Substitutions in a minibinder against Tetratricopeptide TPR-1

A long, positively charged arginine stood beside a run of nonpolar side chains at the largely helical binding site on the target, Tetratricopeptide TPR-1 from Mesangiospermae. All structures and effects reported here were computed, not measured.

Target sequence: MNSPGFMFQERGELQDAMSAYTNATLIEPSYVPCKVLIGAMLSERGSNSLPVARTVLSDALRIEPTNRKAWYHLGMVHKNDGRIADAIDCLQAALMLEESDPVESFRSIV

Starting binder: MNALVRILLEAILKFVEEQGDANSDIAKKLREILAKGDNYSMDEIKEVLSATGEKYFGDDGAKEFAETHLEYVEEFEAIQ

Here is the predicted structure of the unmutated complex.
């Protein structure tokens, strides 16, 4: 299975996303998508970045508990930290949040 | 200050506070840098990142922590 679309054009699309998020944050400093972007980036580096990634993603979820991407990346942080049970809980939360989308088929994924 | 840099530094500060070190020199320095807005220097960033790494990640981890996060600060500043 091919990677999700957000990873398909990793280099150019990431730079464009960073530019757009920077502009949005000038208007809304606590903008959750920027926190999720930084958390996602930190979750992929080394083990020393995982505590900061967990903190920023947890903060994003405190502001927006329904943010699917924040749950997904927090799950990846826990997975990379060897905390598999916590990772599963976060990834299940991300899947449940797809059920809140208007698409009717999301219910069968849980 | 670049918004992505601000969010990164705030995340590091919150991590430091979660360790019970809200009154540490590291936490105070992070707050000082965040208060400066556009007047911070990269030397200040490097110093606080090095101190954070030394305190929480040991000798080998300190260098990696500082290099990783400084690299992101530099990348975020280059976007603007």
């Amino acid at each position: 299975m091919n990677s999700p679309g957000f990873m398909f054009q990793e280099r150019g699309e990431l730079q464009d996303a960073m530019s757009a998020y920077t502009n949005a944050t000038l208007i809304e400093p606590s903008y959750v998508p920027c926190k999720v972007l930084i958390g996602a980036m930190l979750s992929e580096r080394g083990s020393n970045s995982l505590p900061v990634a967990r903190t920023v993603l947890s903060d994003a979820l405190r502001i927006e508990p329904t943010n699917r991407k924040a749950w997904y990346h927090l799950g990846m942080v826990h997975k990379n930290d060897g905390r598999i049970a916590d990772a599963i809980d976060c990834l299940q939360a991300a899947l449940m949040l797809e059920e809140s989308d208007p698409v009717e088929s999301f219910r069968s994924i849980v | 200050m670049n918004a992505l840099v601000r969010i990164l530094l705030e995340a590091i500060l919150k991590f430091v506070e979660e360790q019970g070190d809200a009154n540490s020199d590291i936490a105070k320095k992070l707050r000082e840098i965040l208060a400066k807005g556009d007047n911070y220097s990269m030397d200040e960033i490097k110093e606080v990142l090095s101190a954070t790494g030394e305190k929480y990640f040991g000798d080998d981890g300190a260098k990696e922590f500082a290099e990783t996060h400084l690299e992101y600060v530099e990348e975020f500043e280059a976007i603007q």

The 80-residue binder met the target mainly through helices 1 and 4. Each mutant was made from, and compared with, the best design so far, termed the incumbent.

With L8F, F15L and E18Y in helix 1, the predicted interface was far worse than the starting design's. Binder Phe15 had rested on target Pro51 and Thr55, while binder Glu18 formed a salt bridge with target Arg54 and a hydrogen bond to Thr55. The mutant could not be placed reliably, leaving the cause unresolved.

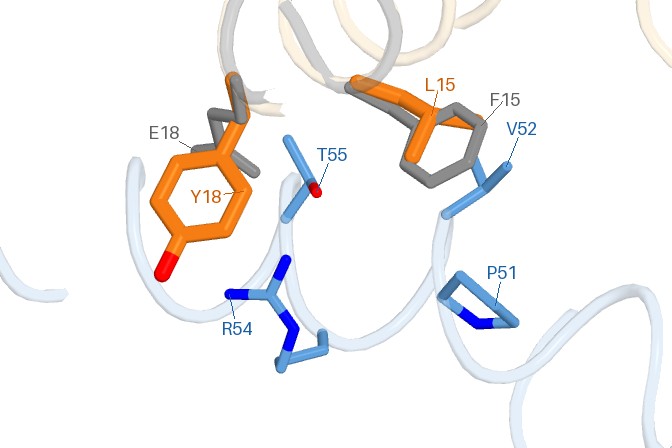
F15L and E18Y overlaid on the earlier pose, with old side chains gray, new ones orange and target Pro51, Val52, Arg54 and Thr55 blue. These views use one predicted model apiece and draw its polar contacts as dashes; the description keeps to bonds found in a majority of the models.

I7F in helix 1 and F57S in helix 3 gave a large predicted loss of affinity. Binder position 7 exchanged target Lys35 and Ile38 for Cys34. Binder Ser57 only grazed target Asn48, whereas phenylalanine had covered Asn48 and Pro51. Either loss of packing could have contributed.

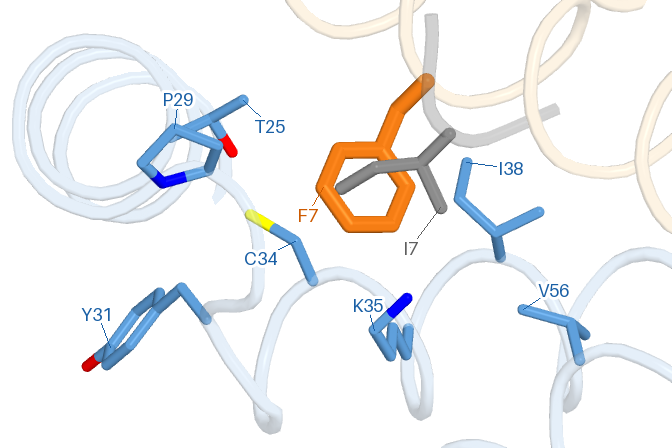
I7F near target Cys34, Lys35 and Ile38.

K14D, F65Q and H69T were predicted to make binding much weaker, and no dependable pose emerged. Binder Lys14 had paired with target Asp59, which aspartate might repel. In helix 4, the smaller, polar replacements may have sacrificed packing on target Asn48, Ser49 and Val52.

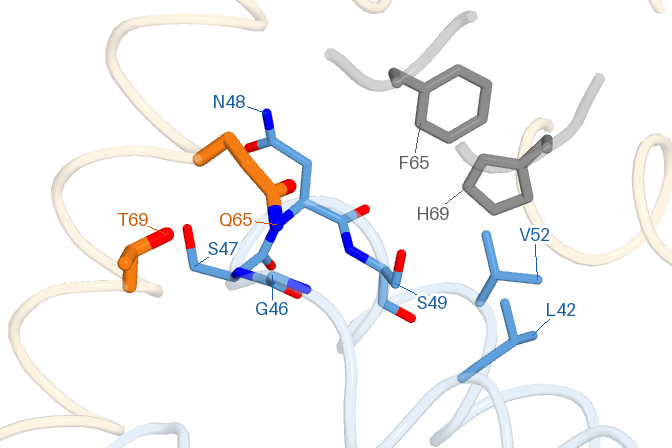
H69T and F65Q overlaid on the earlier pose near target Asn48, Ser49 and Val52.

For K46E, E77A, I79V and Q80N, modelled affinity improved, and this mutant became the incumbent. The contacts did not explain why. Binder positions 46 and 77 had no lasting target contact, position 80 touched only lightly, and position 79 lost its packing on target Met18 and Ser19.

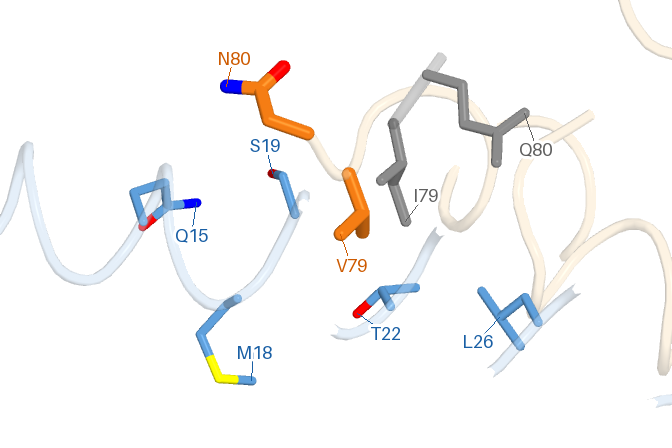
I79V and Q80N near target Met18, Ser19 and Thr22.

With L4I, K14H, G61S and T68Y, the computed interface was far worse than the incumbent's. The original residues had engaged target Cys34 and Ile38, Thr55 and Asp59, Asn48, and Arg45, respectively. With changes across the site and no trustworthy pose, no single substitution could be blamed.

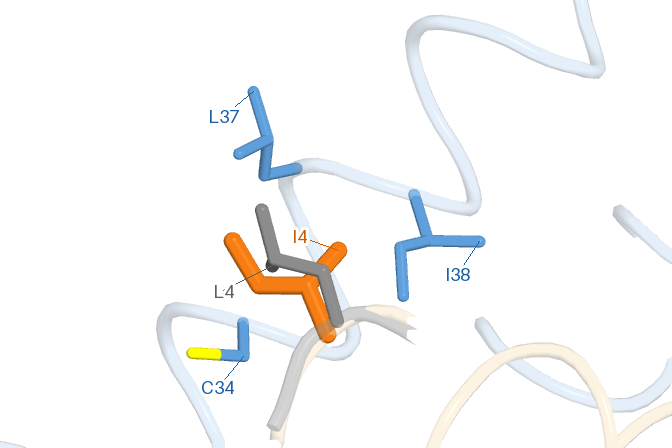
L4I overlaid on the earlier pose near target Cys34, Leu37 and Ile38.

H69M, Y72L and E75R in helix 4 gave a predicted gain of affinity and were carried forward. Binder Met69 reached target Leu42, Ser49 and Val52, where histidine had met only Ser49. Binder Leu72 kept target Leu42 but lost the tyrosine's packing and hydrogen bond at target Met41. Binder Arg75 lay against target Met18 and Met41, near the like charge of Arg45. Added nonpolar contact may have outweighed the costs.

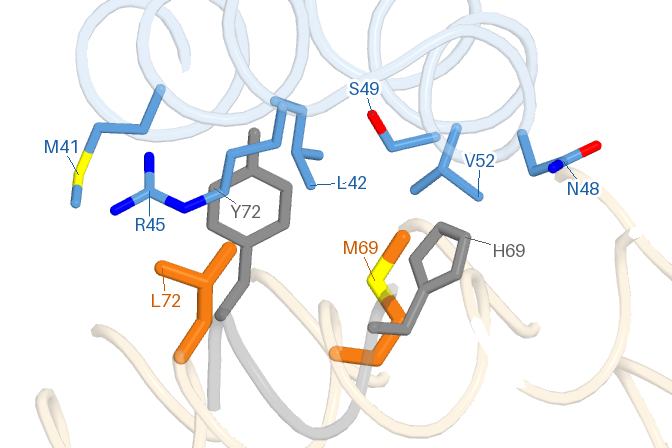
H69M and Y72L near target Met41, Leu42, Ser49 and Val52.

L8M, E71A and A78L were predicted to make little difference to binding and were not retained. Binder Met8 fitted more closely against target Ile38 and Leu42, perhaps offsetting the lost salt bridge from binder Glu71 to target Arg45. Binder position 78 still only brushed target Gln15.

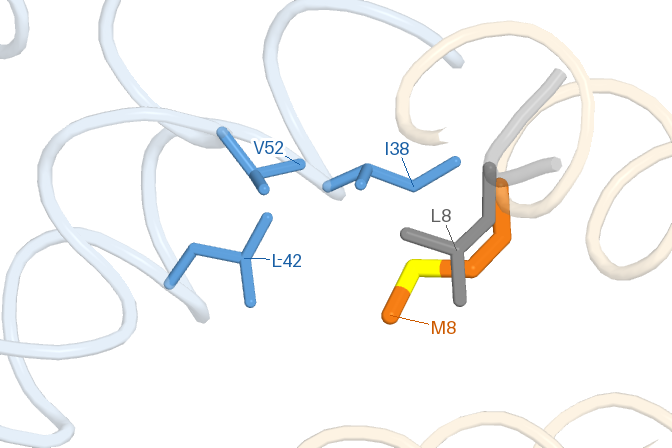
L8M near target Ile38, Leu42 and Val52.

For A11I, F15M, E64V and V79M, expected affinity worsened sharply. Binder Ile11 and Met15 each added contact with target Thr55, and binder Met79 kept its predecessor's partners. However, binder Val64 could not keep the glutamate's hydrogen bond to target Asn48. Helix 1 also lost contacts with target Thr25 and Lys35 and its hydrogen bond to Thr55, possibly through crowding at binder position 11.

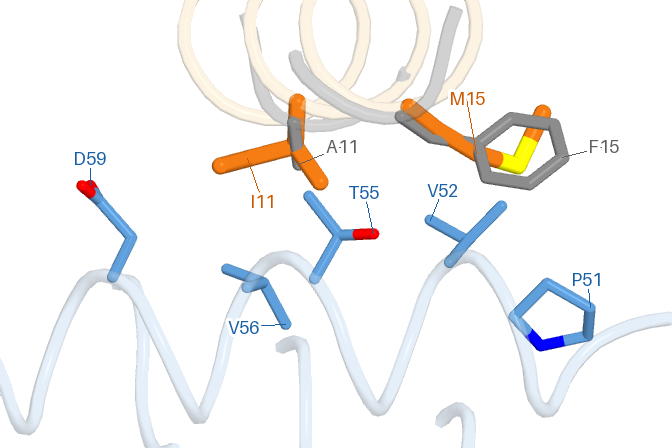
A11I and F15M near target Pro51, Val52, Thr55 and Val56.

With K55R in helix 3 and D59G in a loop, the predicted interface roughly equalled that of the incumbent, which stayed. This was consistent with neither binder position holding a steady target contact before or after.

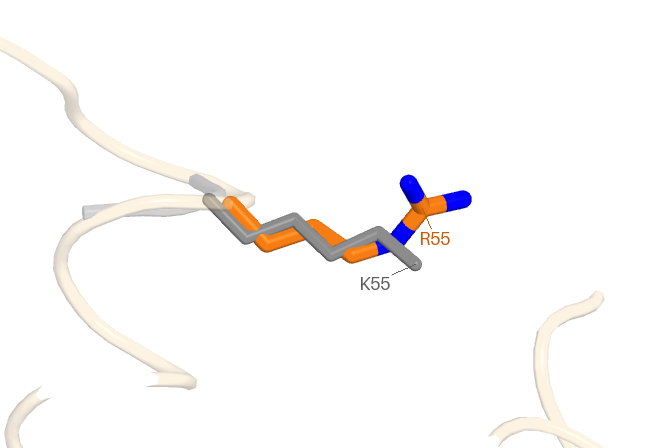
K55R, with no target residue close enough to draw.

N2F, A11E, K14G and V79R gave a large predicted loss of affinity, and the pose was uncertain. Binder Glu11 put a charge where alanine had met the nonpolar target Val56. Binder Gly14 removed the side chain that had contacted target Thr55 and Asp59, and glycine tends to destabilize helices. Both were plausible causes.

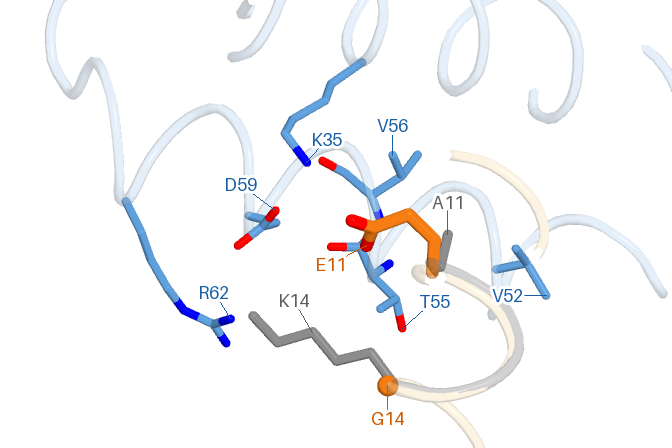
A11E and K14G overlaid on the earlier pose near target Thr55, Val56 and Asp59.

A3T and K14L in helix 1 were predicted to make binding stronger and entered the incumbent. Binder position 3 moved from target Thr25 to Tyr31, which binder Ile7 now also reached. Binder Leu14 gave up the salt bridge but lay against target Thr55 and Asp59, and no longer held a positive charge near target Arg62. Relieved repulsion and fuller packing may both have helped.

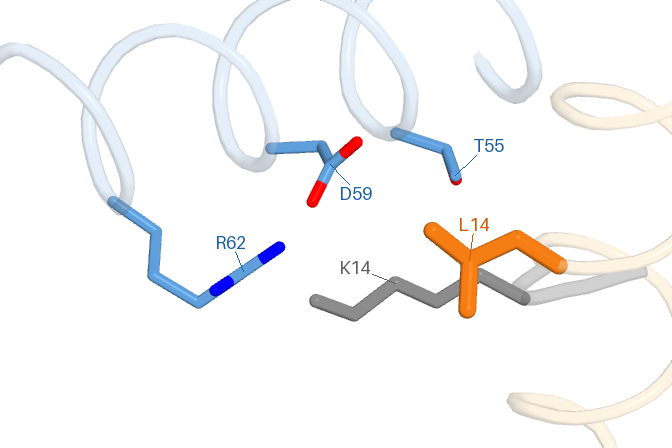
K14L near target Thr55, Asp59 and Arg62.

For I7T and R75M, modelled affinity was roughly maintained, and the incumbent stood. Binder Thr7, branched like isoleucine, kept target Cys34, Lys35 and Ile38 but lost Tyr31. Binder Met75 touched target Met41 and removed the like charge near Arg45, so the effects may have cancelled.

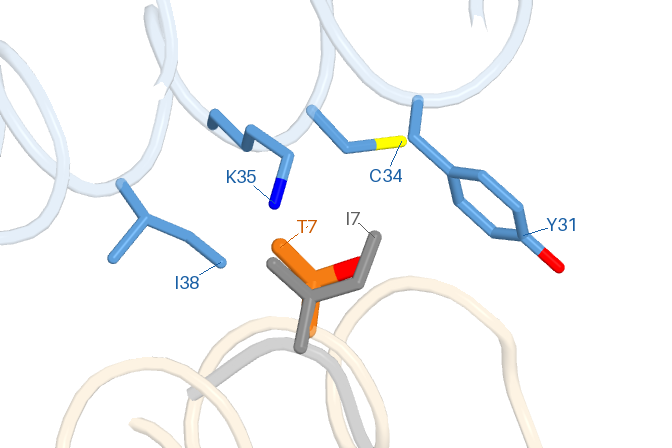
I7T near target Tyr31, Cys34, Lys35 and Ile38.

With L8I, E18D and E64R, the computed interface was far worse than the incumbent's, and the pose shifted. Binder position 8 still met target Ile38, but the shorter Asp18 of the binder lost the hydrogen bond to target Thr55, and binder Arg64 lost that to target Asn48. These bonds may have helped align the helices.

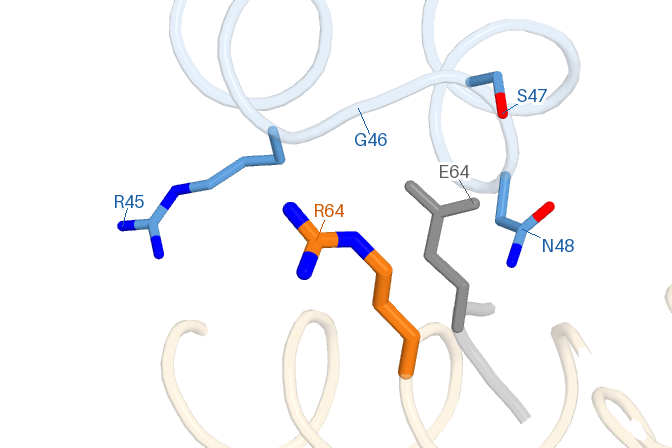
E64R near target Arg45, Ser47 and Asn48.

E18T and F65L gave a large predicted loss of affinity. Binder Thr18 no longer held target Thr55, and binder Leu65 only skimmed target Asn48 and Ser49, whereas the aromatic ring had covered Asn48 and Val52. Both replacements may have been too short, and other packing on target Ile38, Ser49 and Val52 also fell away.

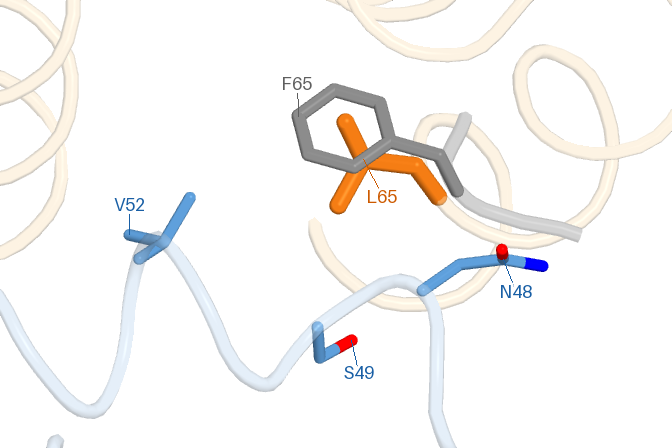
F65L near target Asn48, Ser49 and Val52.

I7H, F15M, G61N and M69R were predicted to make binding much weaker, with no reliable placement of the binder. Binder Ile7 had lain against target Tyr31, Cys34, Lys35 and Ile38, while binder Phe15 and Met69 had both met target Val52. Polar histidine and charged arginine probably suited these largely nonpolar surfaces poorly, although neither was tested alone.

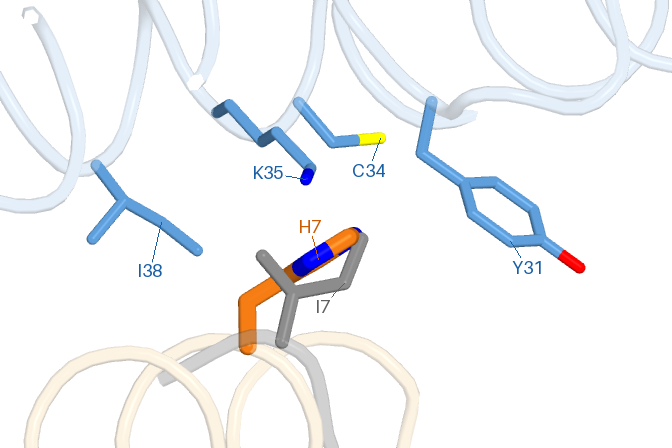
I7H overlaid on the earlier pose near target Tyr31, Cys34, Lys35 and Ile38.

For A11L and E64R, expected affinity worsened greatly, and no convincing pose was found. Leucine may have been too large for the space between binder position 11 and target Val56, and arginine replaced the glutamate that had hydrogen-bonded to target Asn48.

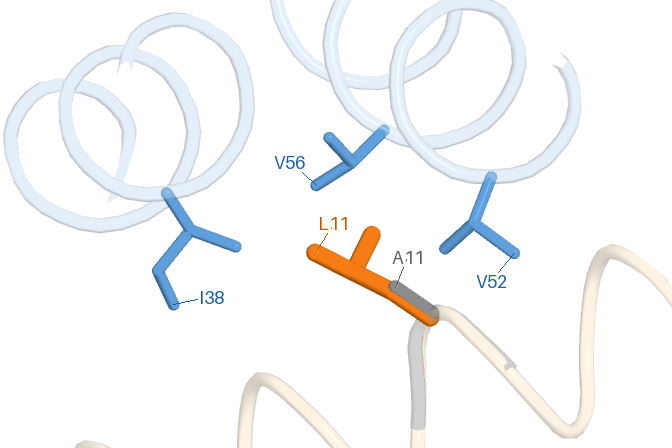
A11L overlaid on the earlier pose near target Ile38, Val52 and Val56.

With T3A, K55R and V79I, the predicted interface about matched that of the incumbent, which was kept. Binder position 3 lost target Tyr31, binder position 79 lost target Leu14, and binder position 55 remained out of contact. Tolerance of the return to alanine suggested that K14L had supplied most of the earlier joint gain, although the accompanying substitutions left this uncertain.

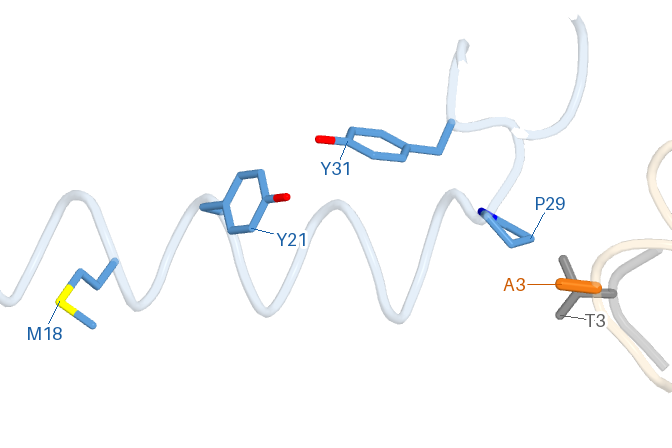
T3A near target Met18, Tyr21, Pro29 and Tyr31.

The best design carried A3T, K14L, K46E, H69M, Y72L, E75R, E77A, I79V and Q80N. Its interface was confidently modelled and predicted to be far better than the starting one.

Final binder: MNTLVRILLEAILLFVEEQGDANSDIAKKLREILAKGDNYSMDEIEEVLSATGEKYFGDDGAKEFAETMLELVERFAAVN

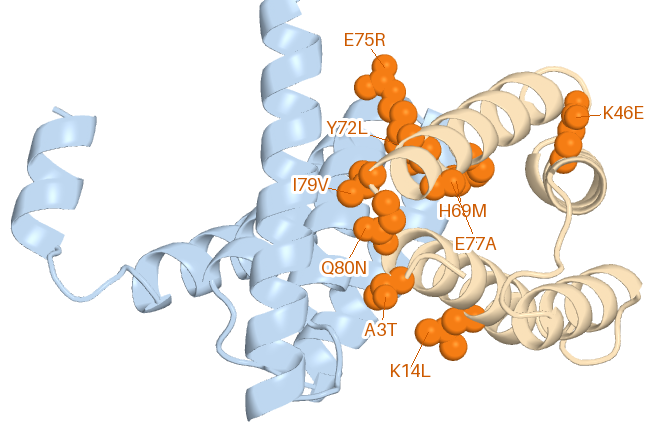
The final complex, with the target pale blue, the binder pale orange and side chains that differ from the start as orange spheres.

Overall, the predictions favored nonpolar packing from two helices, supported by hydrogen bonds. On binder helix 1, they favored isoleucine, or possibly threonine, at position 7 against target Ile38, a small alanine at 11 against target Val56, leucine at 14 beside target Thr55 and Asp59, and phenylalanine at 15 over target Pro51 and Val52. Elsewhere they favored binder Phe57 and Phe65 around target Asn48, and a flexible methionine at binder position 69 spanning target Leu42 and Val52. Binder Glu18 and Glu64 supplied the hydrogen bonds to target Thr55 and Asn48, respectively.

The predictions disfavored mutants with rings at binder position 7, bulk or charge at 11, smaller residues in place of those three phenylalanines, or replacement of either glutamate. Because substitutions always came in groups, each positional preference remained an inference.